The target is a bacterial methylated-DNA--[protein]-cysteine S-methyltransferase, with this sequence: MILNFVERYLFSSKWLSLEVVWSGGRAVRINLNPKKGNHASNPPEEVSSFFKQLESYLEGNRVNFKLPLDFSKASGFGIKVLEVLGRTDCGETLSYAELAERAGYPKAARAVGRIMAKNPFPIVIPCHRVIGKKGGLAGFAGGIELKKRLLEHESGMTKRL

The starting design is a 63-residue minibinder: MSKELEEAYKWLEAATYDLGFAAERYAQNIDTENAEKYKKDLIEVLKEWEKAFEEFKEALAKE

Folding the sequences together gives this model.
């Protein structure tokens, strides 16, 4: 008998596609623009609920994404940075230096950039909100075009406030 | 731990993370068109790490 401890669940929409890699009741990774194939049907309630939140987000609503995340493979420095970023709001942006300072590492802007490039949970941990000192959009796992689209989408939300 | 030592430790922690990333990326790309760019980045990261390490040693010595 073979036990399968890892499942992949696909979310697809007009301009955002991702997969949740699921194990042990937690997301171990979110991959943007995933390759086709090997996706399970019938996601658990936590993933189904997250996908409904994604639909609401894409319709222009602010959401607080509630997906259990597995940080067991992240460094302690990485976790602190990702947690601070996870508390930002739609429409908020910050520089790498500002994020580093908020995380308690004021001299670490470059290291924060490395963490953003390897963010295991894009969208839920909104690395797209972190912008270079000249407004640069590099360092996002989903590519520059998707980062721009996400920022524009969230900017539209703040105009309704 | 003094505030000075704590701040030096945190800088060293972050610089050590940065060094590991830069070294791994250079090793993975040593035979690609990006090798020189990533080597230059690694050298810059090493210089910052050295500064963070010296500050940590100085702070530790004051304890």

The site pairs a hydrophobic patch (target Phe77, Tyr105 and Ile115) with a basic stretch (target Lys107, Arg110, Arg114 and Lys118). The binder's first helix lies across both, and its second adds acidic side chains. All structures and effects on binding here are computed, not measured. Each design is built on the best so far, the incumbent, and replaced residues always belong to the binder.

The first design puts methionine in place of Glu13, which packs against target Phe77 and Tyr105 and hydrogen-bonds to the latter, and lysine in place of Glu24, which has no steady contact. It is predicted to bind less tightly than the incumbent. Neither new residue engages the target, and binder Asp18 loses its salt bridge to target Arg110. Glutamate's hydrogen bond may be an important anchor.

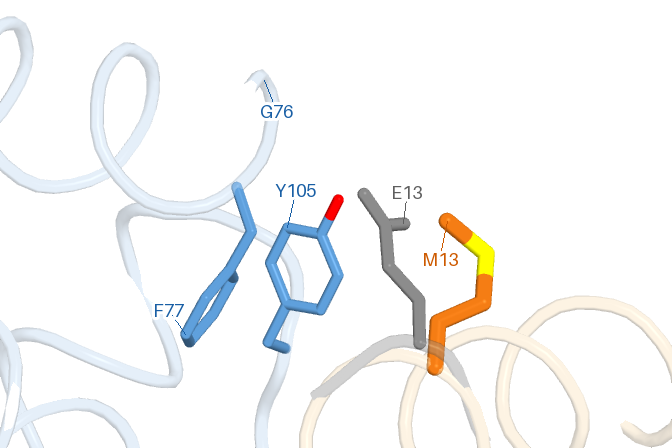
Methionine in place of Glu13 near target Phe77 and Tyr105, with the old side chain gray, the new one orange and target residues blue. These views use one predicted model apiece and draw its polar contacts as dashes; only those that persist from model to model count as bonds in the text.

Next come arginines in place of Lys10, which rests on target Tyr105, and Glu55, which pairs with target Lys107. Together they hinder predicted binding. Arg10 keeps the packing and hydrogen-bonds to the backbone of target Gly104, but the arginines sit near target Lys80 and Lys107 respectively, suggesting repulsion. The Asp18 bridge to Arg110 again disappears.

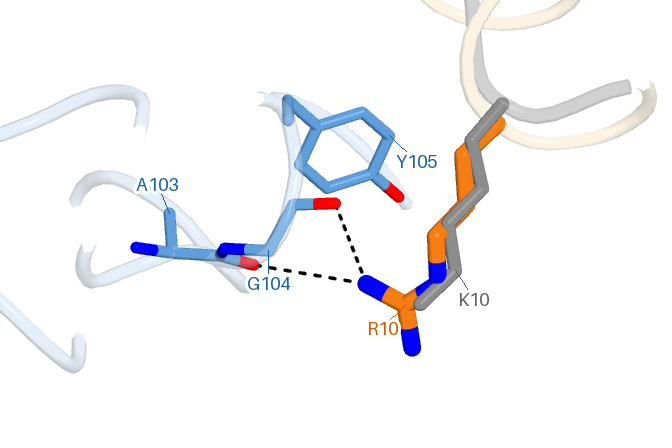
Arginine in place of Lys10, with target Gly104 and Tyr105.

Another design has tyrosine in place of Phe21, which lies against target Arg114 and Lys118, and glutamine in place of Glu55, the partner of Lys107. Computed affinity is on par with the incumbent. Tyrosine preserves the packing, while glutamine only grazes Lys107, so that salt bridge appears dispensable.

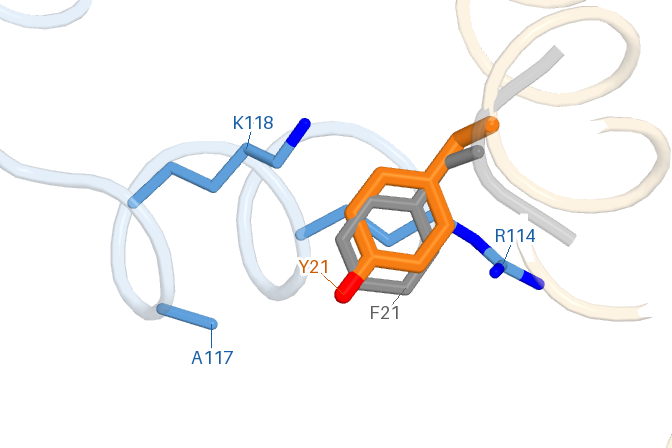
Tyrosine in place of Phe21, with target Arg114 and Lys118.

With methionine in place of Lys10, beside target Tyr105, and glutamate in place of Phe21, beside Arg114 and Lys118, predicted binding drops sharply. No reliable binding arrangement emerges, so contacts cannot explain the loss.

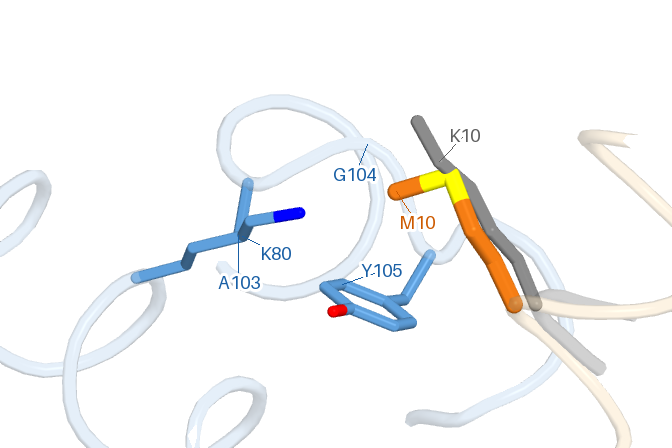
Methionine in place of Lys10, with target Lys80 and Tyr105.

The following design places tyrosine in place of Glu13, the hydrogen-bond partner of target Tyr105, and glutamine in place of Tyr17, which packs against target Phe77, Arg114 and Ile115. All told, modelled binding is weaker. Tyr13 retains only Phe77, Gln17 merely brushes target Ser75, and Asp18 loses Arg110 as a charge partner. New contacts from binder Lys10 and Trp11 apparently cannot offset the lost packing.

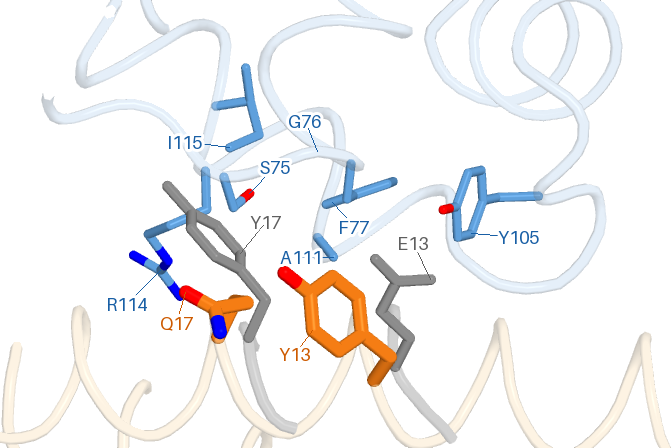
Tyrosine in place of Glu13 and glutamine in place of Tyr17, with target Phe77, Tyr105, Arg114 and Ile115.

Now consider glycine in place of Ala22, which grazes target Arg114, and asparagine in place of Glu48, which pairs with target Arg110. Expected affinity declines. Neither holds a contact, so the cost may lie in the missing salt bridge or in glycine's tendency to loosen helices.

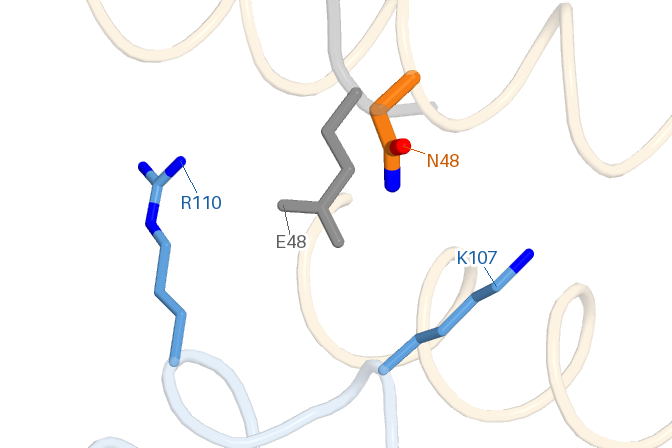
Asparagine in place of Glu48, with target Lys107 and Arg110.

The next design takes methionine in place of Phe21, against target Arg114 and Lys118, and serine in place of Glu48, opposite Arg110. It is predicted to bind less tightly. Methionine keeps both neighbors but serine reaches nothing, which tentatively implicates position 48.

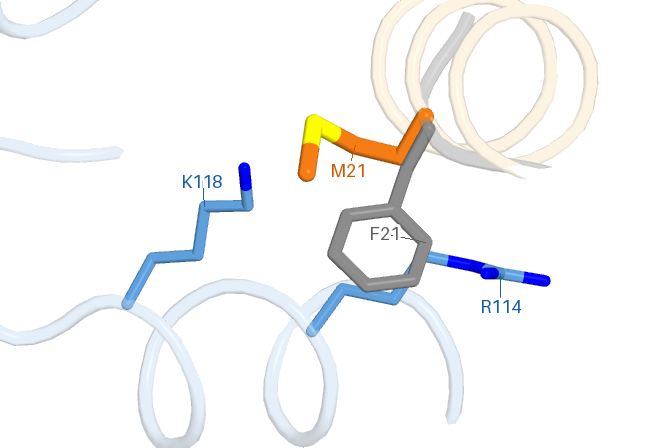
Methionine in place of Phe21, with target Arg114 and Lys118.

Tryptophan in place of Glu13, which contacts target Phe77 and Tyr105, is paired with aspartate in place of Ala22, at the edge of Arg114. The pair severely hinders predicted binding. The complex is too uncertain to interpret, although crowding by tryptophan is conceivable.

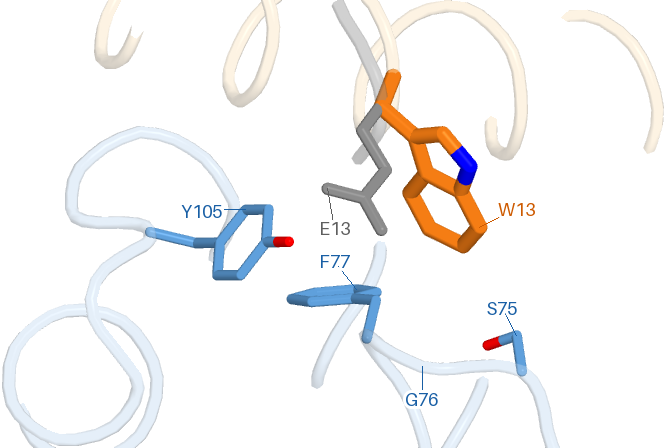
Tryptophan in place of Glu13, with target Phe77 and Tyr105.

Another design has leucine in place of Phe21, which covers target Arg114 and Lys118, and serine in place of Ala22, which grazes Arg114. Computed affinity matches the incumbent. Leucine keeps the packing and serine hydrogen-bonds to Arg114, while binder Glu44 loses its bridge to Arg110. Position 21 seems not to need a ring.

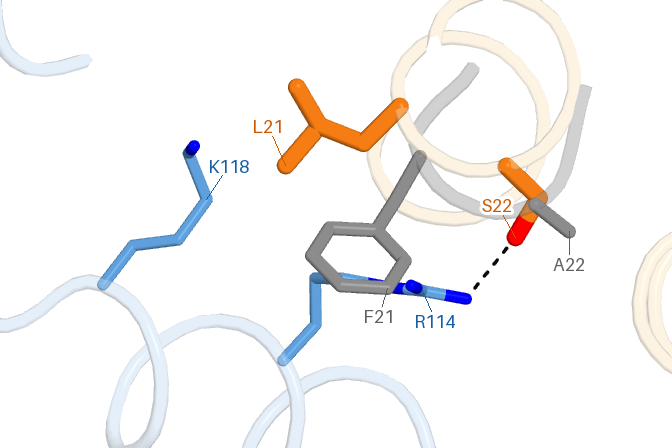
Leucine in place of Phe21 and serine in place of Ala22, with target Arg114 and Lys118.

With tyrosine in place of Trp11, which rests on target Lys107, and serine in place of Val45, which rests on target Arg110, predicted binding goes up, and this design becomes the incumbent. Tyrosine keeps Lys107, and serine hydrogen-bonds to both Arg110 and Arg114. Binder Phe21 also reaches target Ala117, and Asp41 gains a backbone hydrogen bond with Arg110. A small hydroxyl group plausibly suits the arginines' polar tips, though either replacement could contribute.

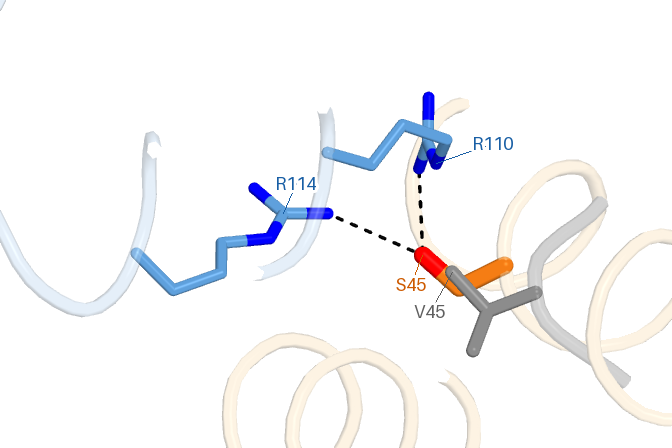
Serine in place of Val45, with target Arg110 and Arg114.

The next design introduces alanine in place of Ser45, the partner of both arginines, and glutamate in place of Lys51, which has no steady contact. Overall, modelled binding is weaker. Alanine only brushes target Arg110, and Phe21 loses Ala117, supporting a role for the hydroxyl.

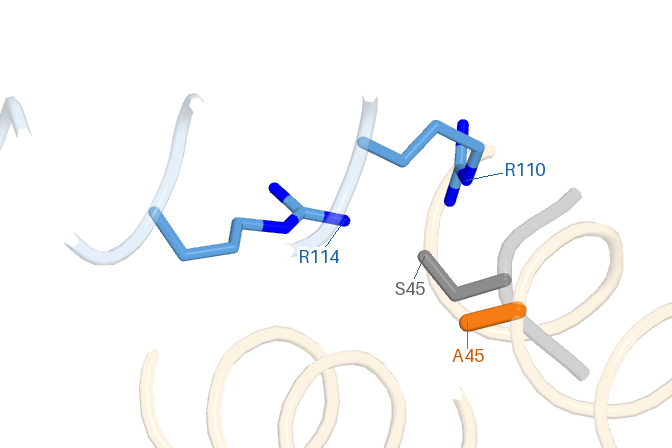
Alanine in place of Ser45, with target Arg110 and Arg114.

Threonine in place of Ser45, again between the arginines, comes with serine in place of Glu48, which in this incumbent only grazes target Lys107. Expected affinity declines. Threonine bonds to Arg114 alone, Ser48 scarcely reaches Arg110, and Asp41 loses its backbone hydrogen bond. The extra methyl group may disturb the network.

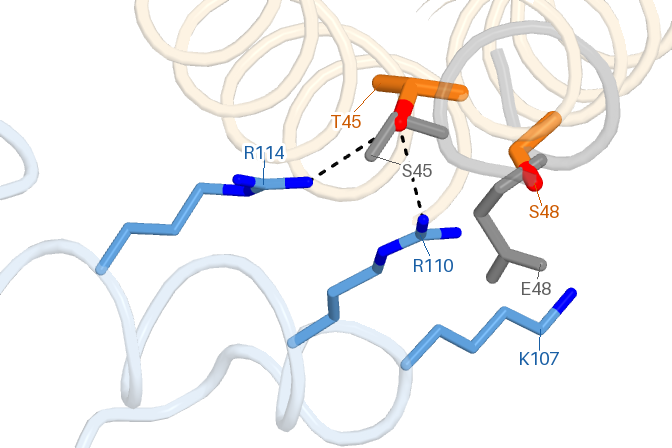
Threonine in place of Ser45 and serine in place of Glu48, with target Lys107, Arg110 and Arg114.

Another design combines alanine in place of the hydrogen-bonding Ser45 with phenylalanine in place of Glu48, near target Lys107. It is predicted to bind less tightly. Alanine just skims both arginines and phenylalanine skims Lys107, so little seems to compensate for the lost hydrogen bonds.

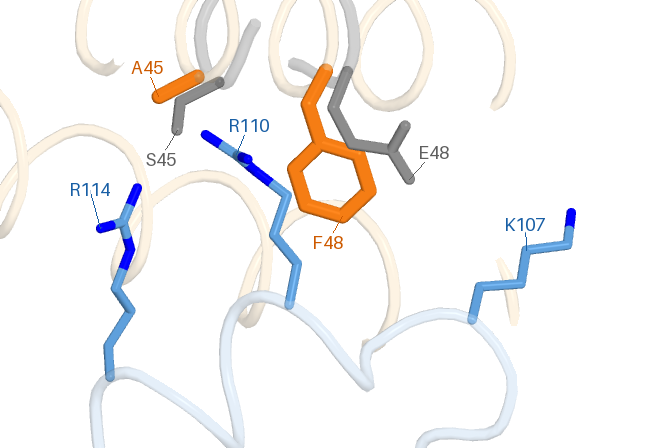
Alanine in place of Ser45 and phenylalanine in place of Glu48, with target Lys107, Arg110 and Arg114.

Next come arginine in place of Glu13, against target Phe77 and Tyr105, and aspartate in place of Glu24, which now pairs with target Lys118. These hinder predicted binding. Both positions lose contact: aspartate is probably too short, and arginine cannot accept a hydrogen bond as glutamate does.

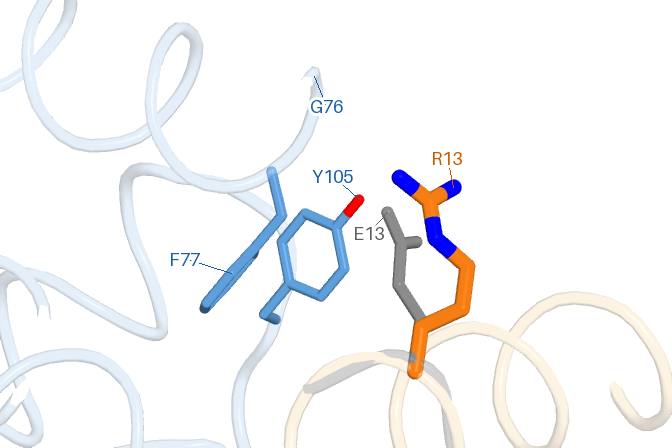
Arginine in place of Glu13, with target Phe77 and Tyr105.

A further design has glutamine in place of Phe21, which packs against target Arg114, Ala117 and Lys118, and asparagine in place of Asp41, which bridges to Arg110 and Arg114. Computed affinity falls. Glutamine hydrogen-bonds to Lys118 but loses Ala117, and asparagine keeps only a hydrogen bond to Arg114. Neutral amides seem poor substitutes for the ring and charge together.

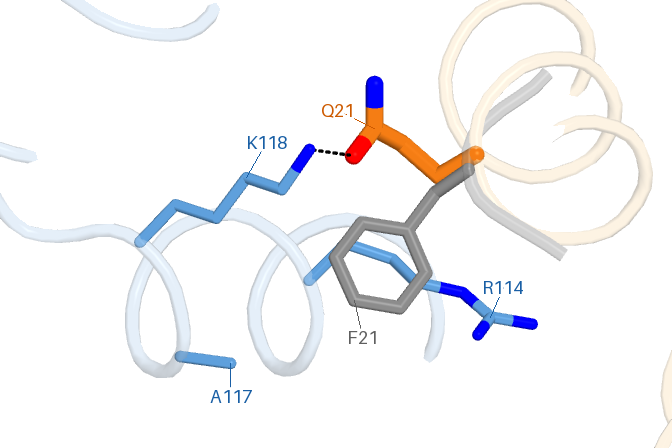
Glutamine in place of Phe21, with target Arg114, Ala117 and Lys118.

With methionine in place of Ala15, which has no steady contact, and tyrosine in place of Glu48, which grazes target Lys107, predicted binding goes up, giving a new incumbent. Methionine packs against target Ala108, taking over from binder Ala14, and tyrosine lies against Arg110. Both plausibly bury more surface, but their contributions cannot be separated.

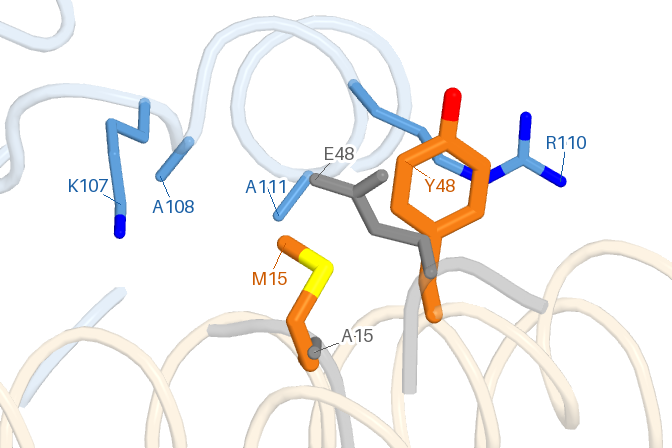
Tyrosine in place of Glu48 and methionine in place of Ala15, with target Ala108 and Arg110.

Glutamate in place of Lys37, which has no steady contact, accompanies lysine in place of Glu44, which packs and pairs with target Arg110. On balance, modelled binding is about the same, and the incumbent stays. Glu37 makes no contact, and Lys44 still packs against Arg110 despite their like charges. The contacts do not explain this tolerance.

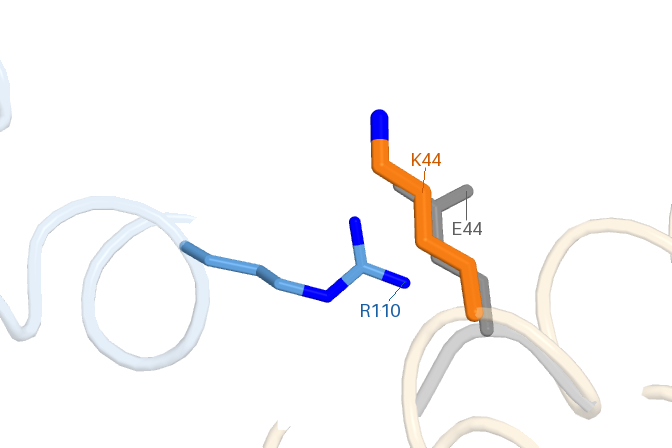
Lysine in place of Glu44, with target Arg110.

The best design carries Tyr11, Met15, Ser45 and Tyr48, and is predicted to bind far better than the start: MSKELEEAYKYLEAMTYDLGFAAERYAQNIDTENAEKYKKDLIESLKYWEKAFEEFKEALAKE

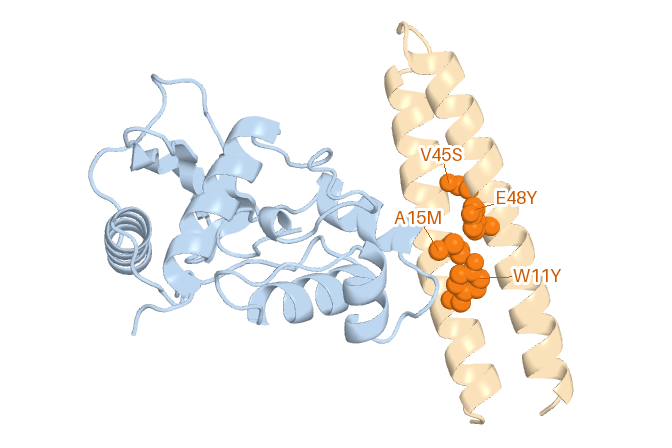
The final complex, with the target pale blue, the binder pale orange and side chains that differ from the start as orange spheres.

The predictions favor a binder that surrounds target Arg110 and Arg114 with carboxylates at positions 18 and 41, a small hydroxyl at 45 and tyrosine packing at 48. On the hydrophobic patch, they favor Glu13 hydrogen-bonding to target Tyr105, with Lys10 alongside and Tyr17 covering Phe77 and Ile115. Position 21 suits a ring or leucine against Arg114 and Lys118, while Tyr11 and Met15 cover target Lys107 and Ala108. The salt bridges from positions 44 and 55 appear less critical. Because replacements come in pairs, individual preferences remain inferences, but the predictions disfavor replacing Glu13 or Ser45, neutralizing Asp41, putting glutamate or glutamine at 21, shortening position 48, and adding arginines at 10 and 55 together.